Nanobody variants against an XRE family transcriptional regulator

The target was a DNA-binding XRE family transcriptional regulator from Phyllobacteriaceae.

Target sequence: MRLRSVFARNLRLLRQATGLSQEQLADLAGLDRNYVGKLEREENSPTVDTLEVLALALQVDVEKLIRRNGP

Starting nanobody, numbered sequentially rather than by an antibody scheme: EVQLLESGGGLVQPGGSLRLSCAASGFDVRDYRMSWVRQAPGKGPEWVSGIGPKSGKTYYARSVEGRFTISRDNSKNTLYLQMNSLRAEDTAVYYCAKYRGPGLRDGEGGIDHRGQGTLVTVSS

The two are predicted to dock like this:
Amino acid sequence: MRLRSVFARNLRLLRQATGLSQEQLADLAGLDRNYVGKLEREENSPTVDTLEVLALALQVDVEKLIRRNGP
Amino acid sequence: EVQLLESGGGLVQPGGSLRLSCAASGFDVRDYRMSWVRQAPGKGPEWVSGIGPKSGKTYYARSVEGRFTISRDNSKNTLYLQMNSLRAEDTAVYYCAKYRGPGLRDGEGGIDHRGQGTLVTVSS
């Protein structure tokens, strides 16, 4: 599975574990309100800086976002 | 040149209060998403609170909601964090962070500057 697909899966799982909507996570991470949805649909590839702010908002280590065997 | 200078940290007893300041230069704090991020010794960074640009929606981590208040004074170009009901677990170096403006294409965000931080110690 390509890394963008790993990321999209892990993002969705970690977000759902917190109970946040895509828009709520985007607001919390300081991203455009539709950007988390785009990431989870694999429409965009995140920057390293995007990974950082998502990890901060989800309160996880950034590696969990790209871990191939699940978050 | 963008600069952020945090101040207001110190030693305080549990249940106490502190007000942190972040004096900004090189940009207008009203125009950008700003956040407070803290880092306890030996631990990774933890996002604490954020404020959006302009009229500025505020956001809080669950661990601080109801106790901390983020604000800014646009006339002084300064971001604040009022911290009440402090606990030992709030002990950390607190940094203010400036986000880049929205990406032209994707709104991808990111922190592009932070200060040196100010130490808050909550201890009996």
């Amino acid at each position: 599975m390509r890394l963008r697909s790993v990321f999209a899966r892990n993002l969705r799982l970690l977000r759902q574990a917190t109970g946040l909507s895509q828009e709520q996570l985007a607001d919390l991470a300081g991203l455009d309100r539709n950007y988390v949805g785009k990431l989870e649909r694999e429409e965009n590839s995140p920057t390293v800086d995007t990974l950082e702010v998502l990890a901060l908002a989800l309160q996880v280590d950034v590696e969990k976002l790209i871990r191939r065997n699940g978050p | 040149e963008v600069q952020l200078l945090e101040s207001g940290g110190g030693l305080v007893q549990p249940g106490g209060s502190l007000r942190l300041s972040c004096a900004a230069s090189g940009f207008d704090v009203r125009d950008y998403r700003m956040s407070w991020v803290r880092q306890a010794p030996g631990k990774g960074p933890e996002w604490v609170s954020g404020i959006g640009p302009k009229s500025g929606k505020t956001y809080y981590a669950r661990s601080v909601e109801g106790r901390f208040t983020i604000s800014r004074d646009n006339s002084k170009n300064t971001l604040y964090l009022q911290m009440n009901s402090l606990r030992a677990e709030d002990t950390a170096v607190y940094y203010c962070a400036k986000y880049r403006g929205p990406g032209l294409r994707d709104g991808e965000g990111g922190i592009d500057h932070r200060g040196q931080g100010t130490l808050v110690t909550v201890s009996s």

Nothing was measured at the bench; all structures and effects on binding were predicted by a model.

In trial 1, Arg33Ile made the binder stick far less tightly in the prediction than the starting design, which stayed the template. Arg33, in CDR1, had hydrogen-bonded to the backbone of target Asp27 and Leu28 and rested against Gly30. With isoleucine, the model could not place the binder reliably. A short hydrocarbon side chain cannot donate those hydrogen bonds, which probably contributed.

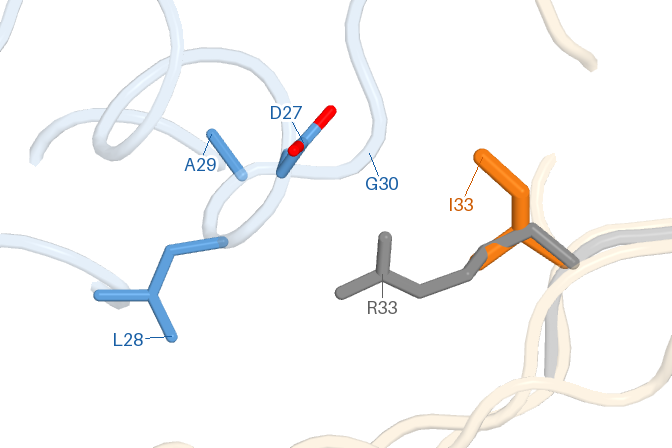
Arg33Ile laid onto the template's pose, with the old side chain gray, the new one orange, and target Asp27, Leu28, Ala29 and Gly30 blue. Throughout, dashed lines are the polar contacts of just the one model drawn; the text goes by what most predictions agree on, which may be fewer bonds.

Trial 2 was Gly107Met. Relative to the template, predicted affinity was sharply lowered. Gly107, in CDR3, had only grazed target Tyr35, and the variant had no dependable bound arrangement. The loop may need glycine's flexibility or small size here.

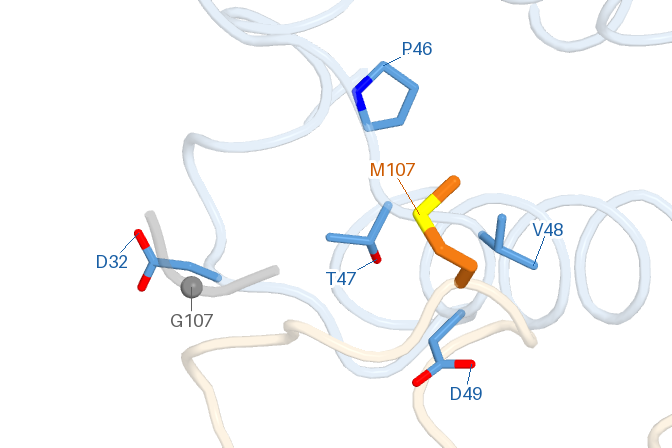
Gly107Met superimposed on the template's pose, near target Asp32 and Pro46 through Asp49.

With Asp28Thr, in trial 3, the modelled binder appeared to bind more tightly, and this variant became the template. Neither residue at this CDR1 position made a lasting contact with the target, so the contacts did not explain the gain. Removing a negative charge might suit a binding site containing several acidic residues.

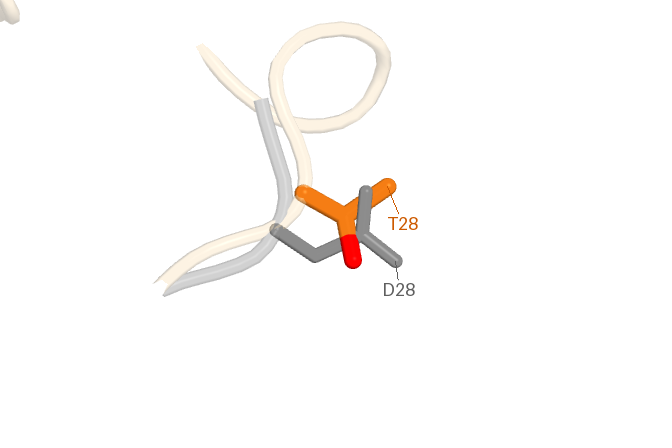
Asp28Thr in the binder, with no target residue close enough to draw.

In the model for trial 4, Tyr99Met appeared to leave the binder much worse at binding than the template. Tyr99, in CDR3, had lain against target Gly30 and Val53, whereas the methionine variant could not be positioned with confidence. Methionine is hydrophobic, but its flexible chain may be a poor substitute for a broad, rigid ring.

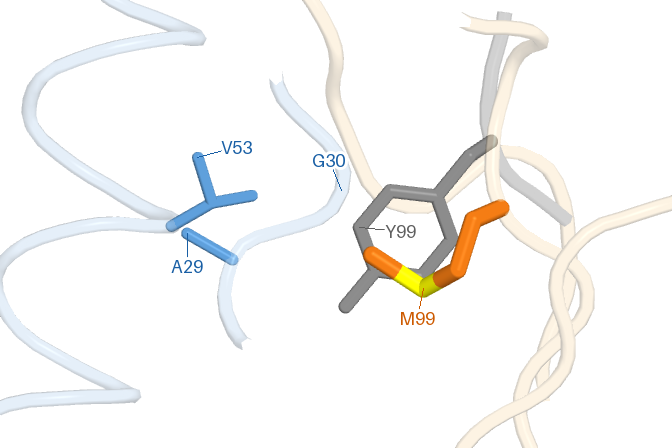
Tyr99Met beside target Ala29, Gly30 and Val53.

Trial 5 set Tyr99Leu against the template, and the variant was predicted to bind far more weakly. No convincing complex emerged once the ring that had covered target Gly30 and Val53 was gone. A branched aliphatic side chain thus also fell short, suggesting that hydrophobicity alone was not enough.

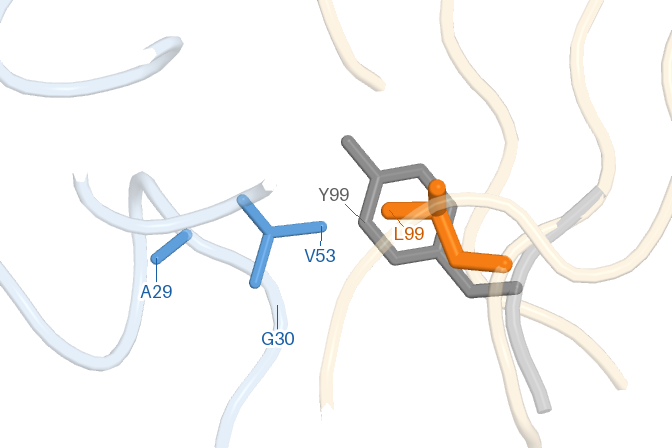
Tyr99Leu overlaid on the template's pose, with target Ala29, Gly30 and Val53.

For Arg33Thr, in trial 6, computed binding was weaker than the template's. The arginine's hydrogen bonds to the backbone of target Asp27 and Leu28 were lost. Threonine sat against target Gly30, and binder Tyr99 gained a contact with target Ala29, but this packing apparently did not compensate. Like isoleucine, threonine lacks the reach and charge that suit arginine to backbone carbonyls near a helix end.

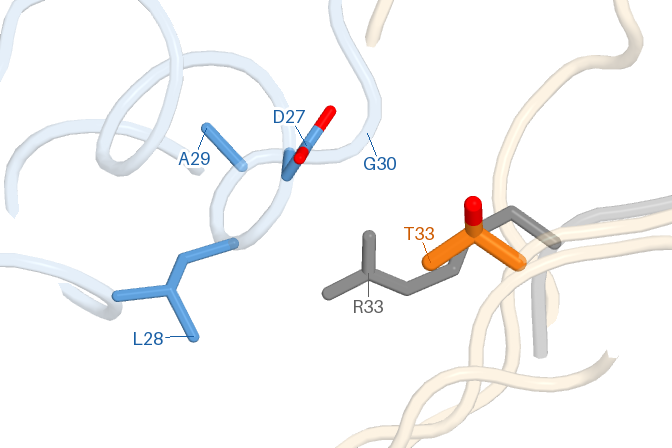
Arg33Thr with target Asp27, Leu28, Ala29 and Gly30.

In trial 7, Ile111Tyr made the modelled binder stick much less tightly than the template. Ile111, in CDR3, had made a hydrophobic contact with Val53 on a target helix. The variant's placement was uncertain, perhaps because tyrosine was too large for the space isoleucine had filled.

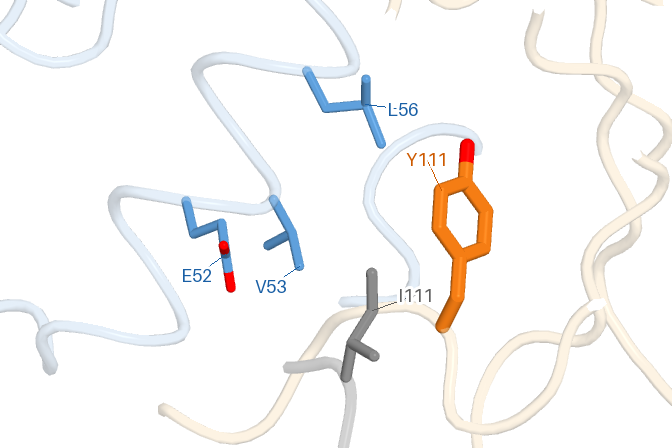
Ile111Tyr near target Glu52, Val53 and Leu56.

Trial 8 introduced Ile111Arg. Expected affinity fell far below the template's, and the model found no reliable fit. Arginine put a long, charged side chain where isoleucine had met target Val53. Although target Glu52 was nearby, both replacements pointed to a preference for a compact, nonpolar residue.

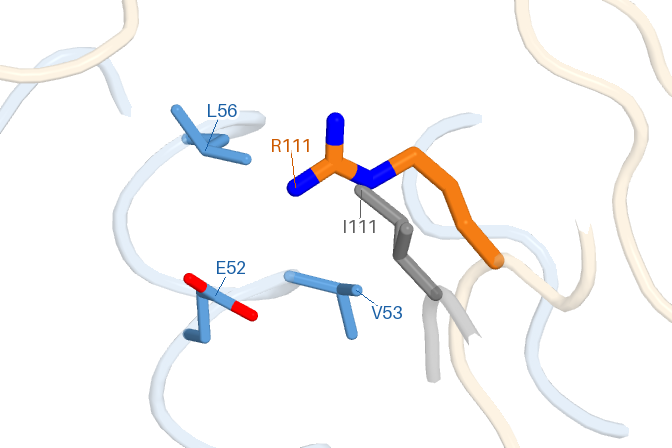
Ile111Arg near target Glu52, Val53 and Leu56.

With Leu104Arg, in trial 9, the binder was predicted to hold the target more tightly, and the mutation joined Asp28Thr in the template. This CDR3 position had no persistent target contact as either leucine or arginine, so no direct interaction accounted for the result. As with Asp28Thr, the binder's charge shifted in the positive direction, which might help at a distance, though an effect on loop shape was also possible.

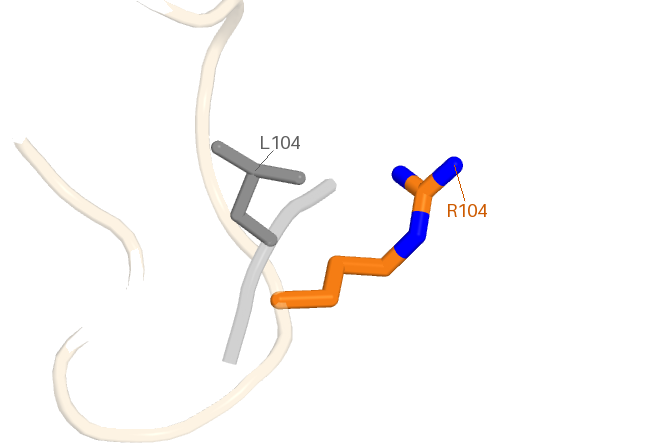
Leu104Arg in the binder, with no target residue within drawing range.

As modelled in trial 10, Arg100Ser left the binder worse at binding than the new template. Arg100, in CDR3, had leaned on target Asp49 and formed a salt bridge with it, while the short, neutral serine kept no stable contact. The backbone hydrogen bond between binder Trp47 and target Gln59 also disappeared, as did the salt bridge from binder Lys57 to target Asp27. The cost may therefore have been spread across the interface.

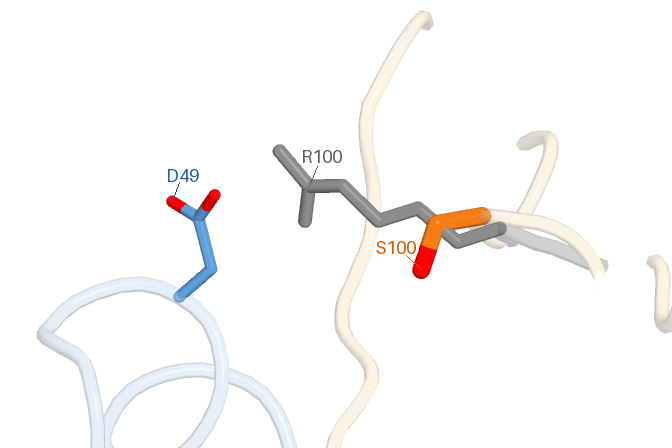
Arg100Ser with target Asp49.

Trial 11 compared Gly110Thr with the template, and the variant's predicted binding was far weaker. Gly110, in CDR3, had lightly brushed target Leu31, Asp49 and Val53. With threonine, the binder had no well-defined position on the target. A branched side chain may have crowded this close approach or restricted the loop's backbone.

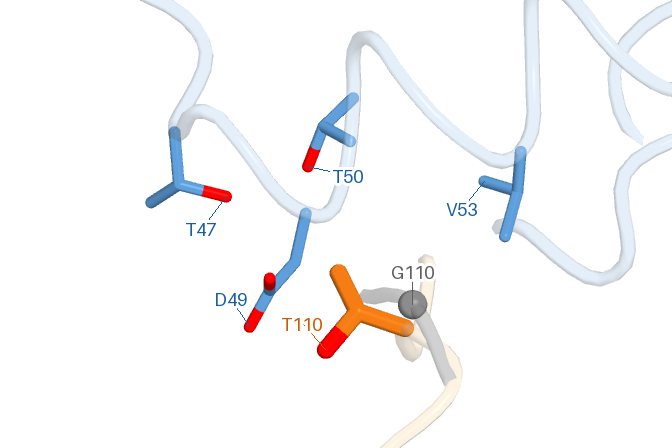
Gly110Thr laid onto the template's pose, with target Thr47, Asp49, Thr50 and Val53.

For Lys57Arg, in trial 12, the computation gave weaker binding than for the template. Both lysine and arginine at this CDR2 position formed a salt bridge with target Asp27, so the contacts left the difference unexplained. Keeping the charge and the partner did not guarantee an equivalent result.

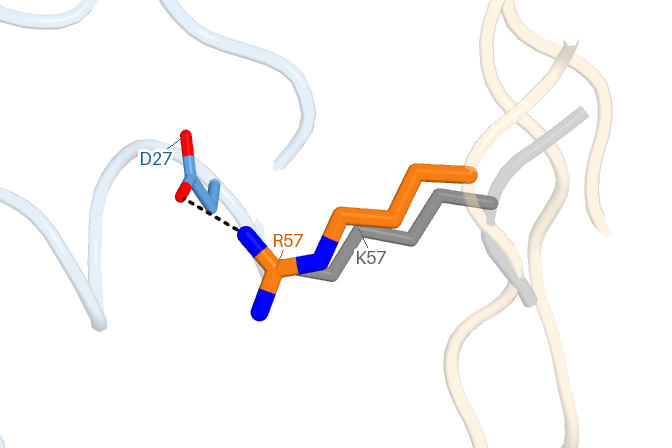
Lys57Arg with target Asp27.

In trial 13, Ile111Tyr, now on the template carrying Arg104, again made the binder stick far less tightly in the prediction. Isoleucine had still rested on target Val53, and tyrosine again gave no trustworthy complex. The change elsewhere in CDR3 had evidently not made this position more tolerant.

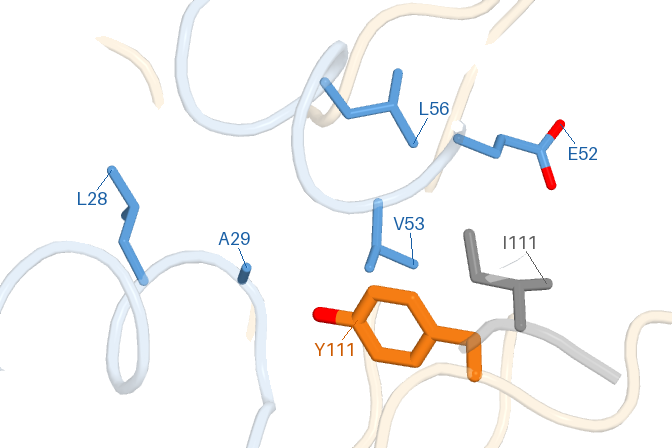
Ile111Tyr with target Leu28, Ala29, Glu52, Val53 and Leu56.

Trial 14 was Gly110Lys. Relative to the template, computed affinity was greatly lowered. Where glycine had skimmed the surface, lysine pressed against target Asp49, and binder Arg100 lost its salt bridge to that residue. Binder Tyr99 also lost contact with target Gly30. The backbone hydrogen bond to target Thr50 passed from binder Gly109 to Glu108, and binder Gly107 gained a backbone-to-backbone hydrogen bond with target Asp32. Together with the threonine result, this suggested that a side chain at position 110 disturbed the fit of CDR3, even when its charge complemented the target.

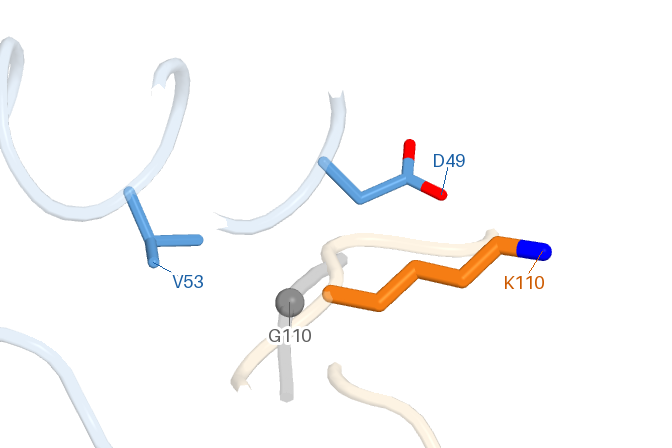
Gly110Lys beside target Asp49 and Val53.

With Tyr99Ala, in trial 15, the modelled binder appeared to bind much less tightly than the template. Alanine removed the ring that had met target Gly30 and Val53, and the binding geometry became uncertain. A methyl group was presumably too small to span that patch.

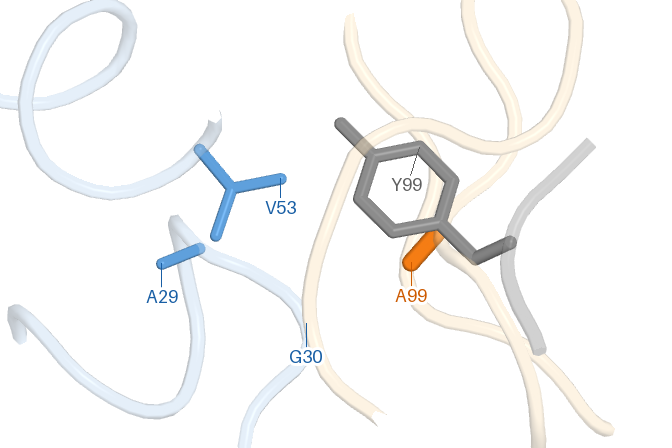
Tyr99Ala with target Ala29, Gly30 and Val53.

In the model for trial 16, Tyr99Leu, repeated with Arg104 present, left the binder far worse at binding than the template. Tyrosine's packing against target Gly30 and Val53 again gave way to an unreliable placement. The results for methionine, leucine and alanine were all consistent with a need for the aromatic ring, although no other aromatic residue was tried.

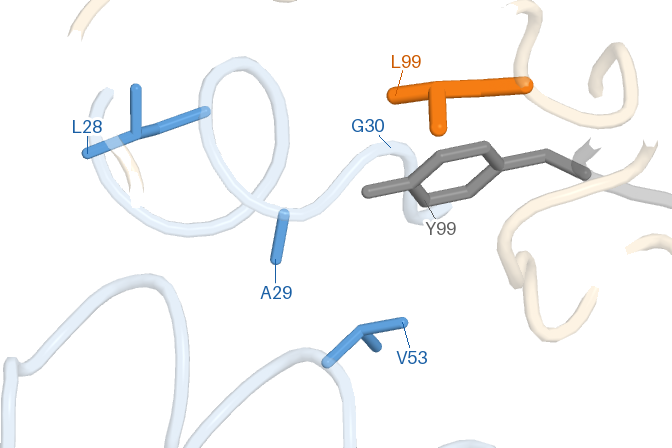
Tyr99Leu with target Leu28, Ala29, Gly30 and Val53.

The best design overall was Asp28Thr/Leu104Arg. It was predicted to bind far better than the starting design, with moderate confidence in the modelled interface.

Final sequence: EVQLLESGGGLVQPGGSLRLSCAASGFTVRDYRMSWVRQAPGKGPEWVSGIGPKSGKTYYARSVEGRFTISRDNSKNTLYLQMNSLRAEDTAVYYCAKYRGPGRRDGEGGIDHRGQGTLVTVSS

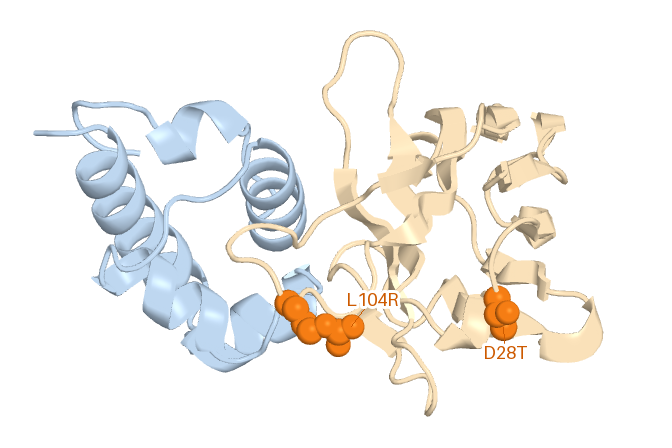
The whole final complex, with the target pale blue, the binder pale orange, and the side chains of Asp28Thr/Leu104Arg as orange spheres.

The predictions favored a binder that combined hydrophobic packing with well-placed positive side chains. Tyr99 covered target Gly30 and Val53, and the aliphatic Ile111 also met Val53. Arg33 hydrogen-bonded to the backbone of target Asp27 and Leu28, Lys57 paired with target Asp27, and Arg100 with target Asp49. Binder framework residues Val37, Pro45 and Trp47 lay against target Leu56, and binder Trp47 and Tyr59 against target Leu28, though none of these was varied.

In CDR3, the predictions favored glycine at 107 and 110, in a stretch whose backbone hydrogen-bonded to target Tyr35, Thr47 and Thr50 in the final design. Outside the steady contacts, they preferred threonine at binder position 28 and arginine at 104. The changes to avoid, by these predictions, were shortening Arg33 or Arg100, exchanging Lys57 for arginine, removing the ring at 99, putting a larger or charged residue at 111, and adding side chains at 107 or 110.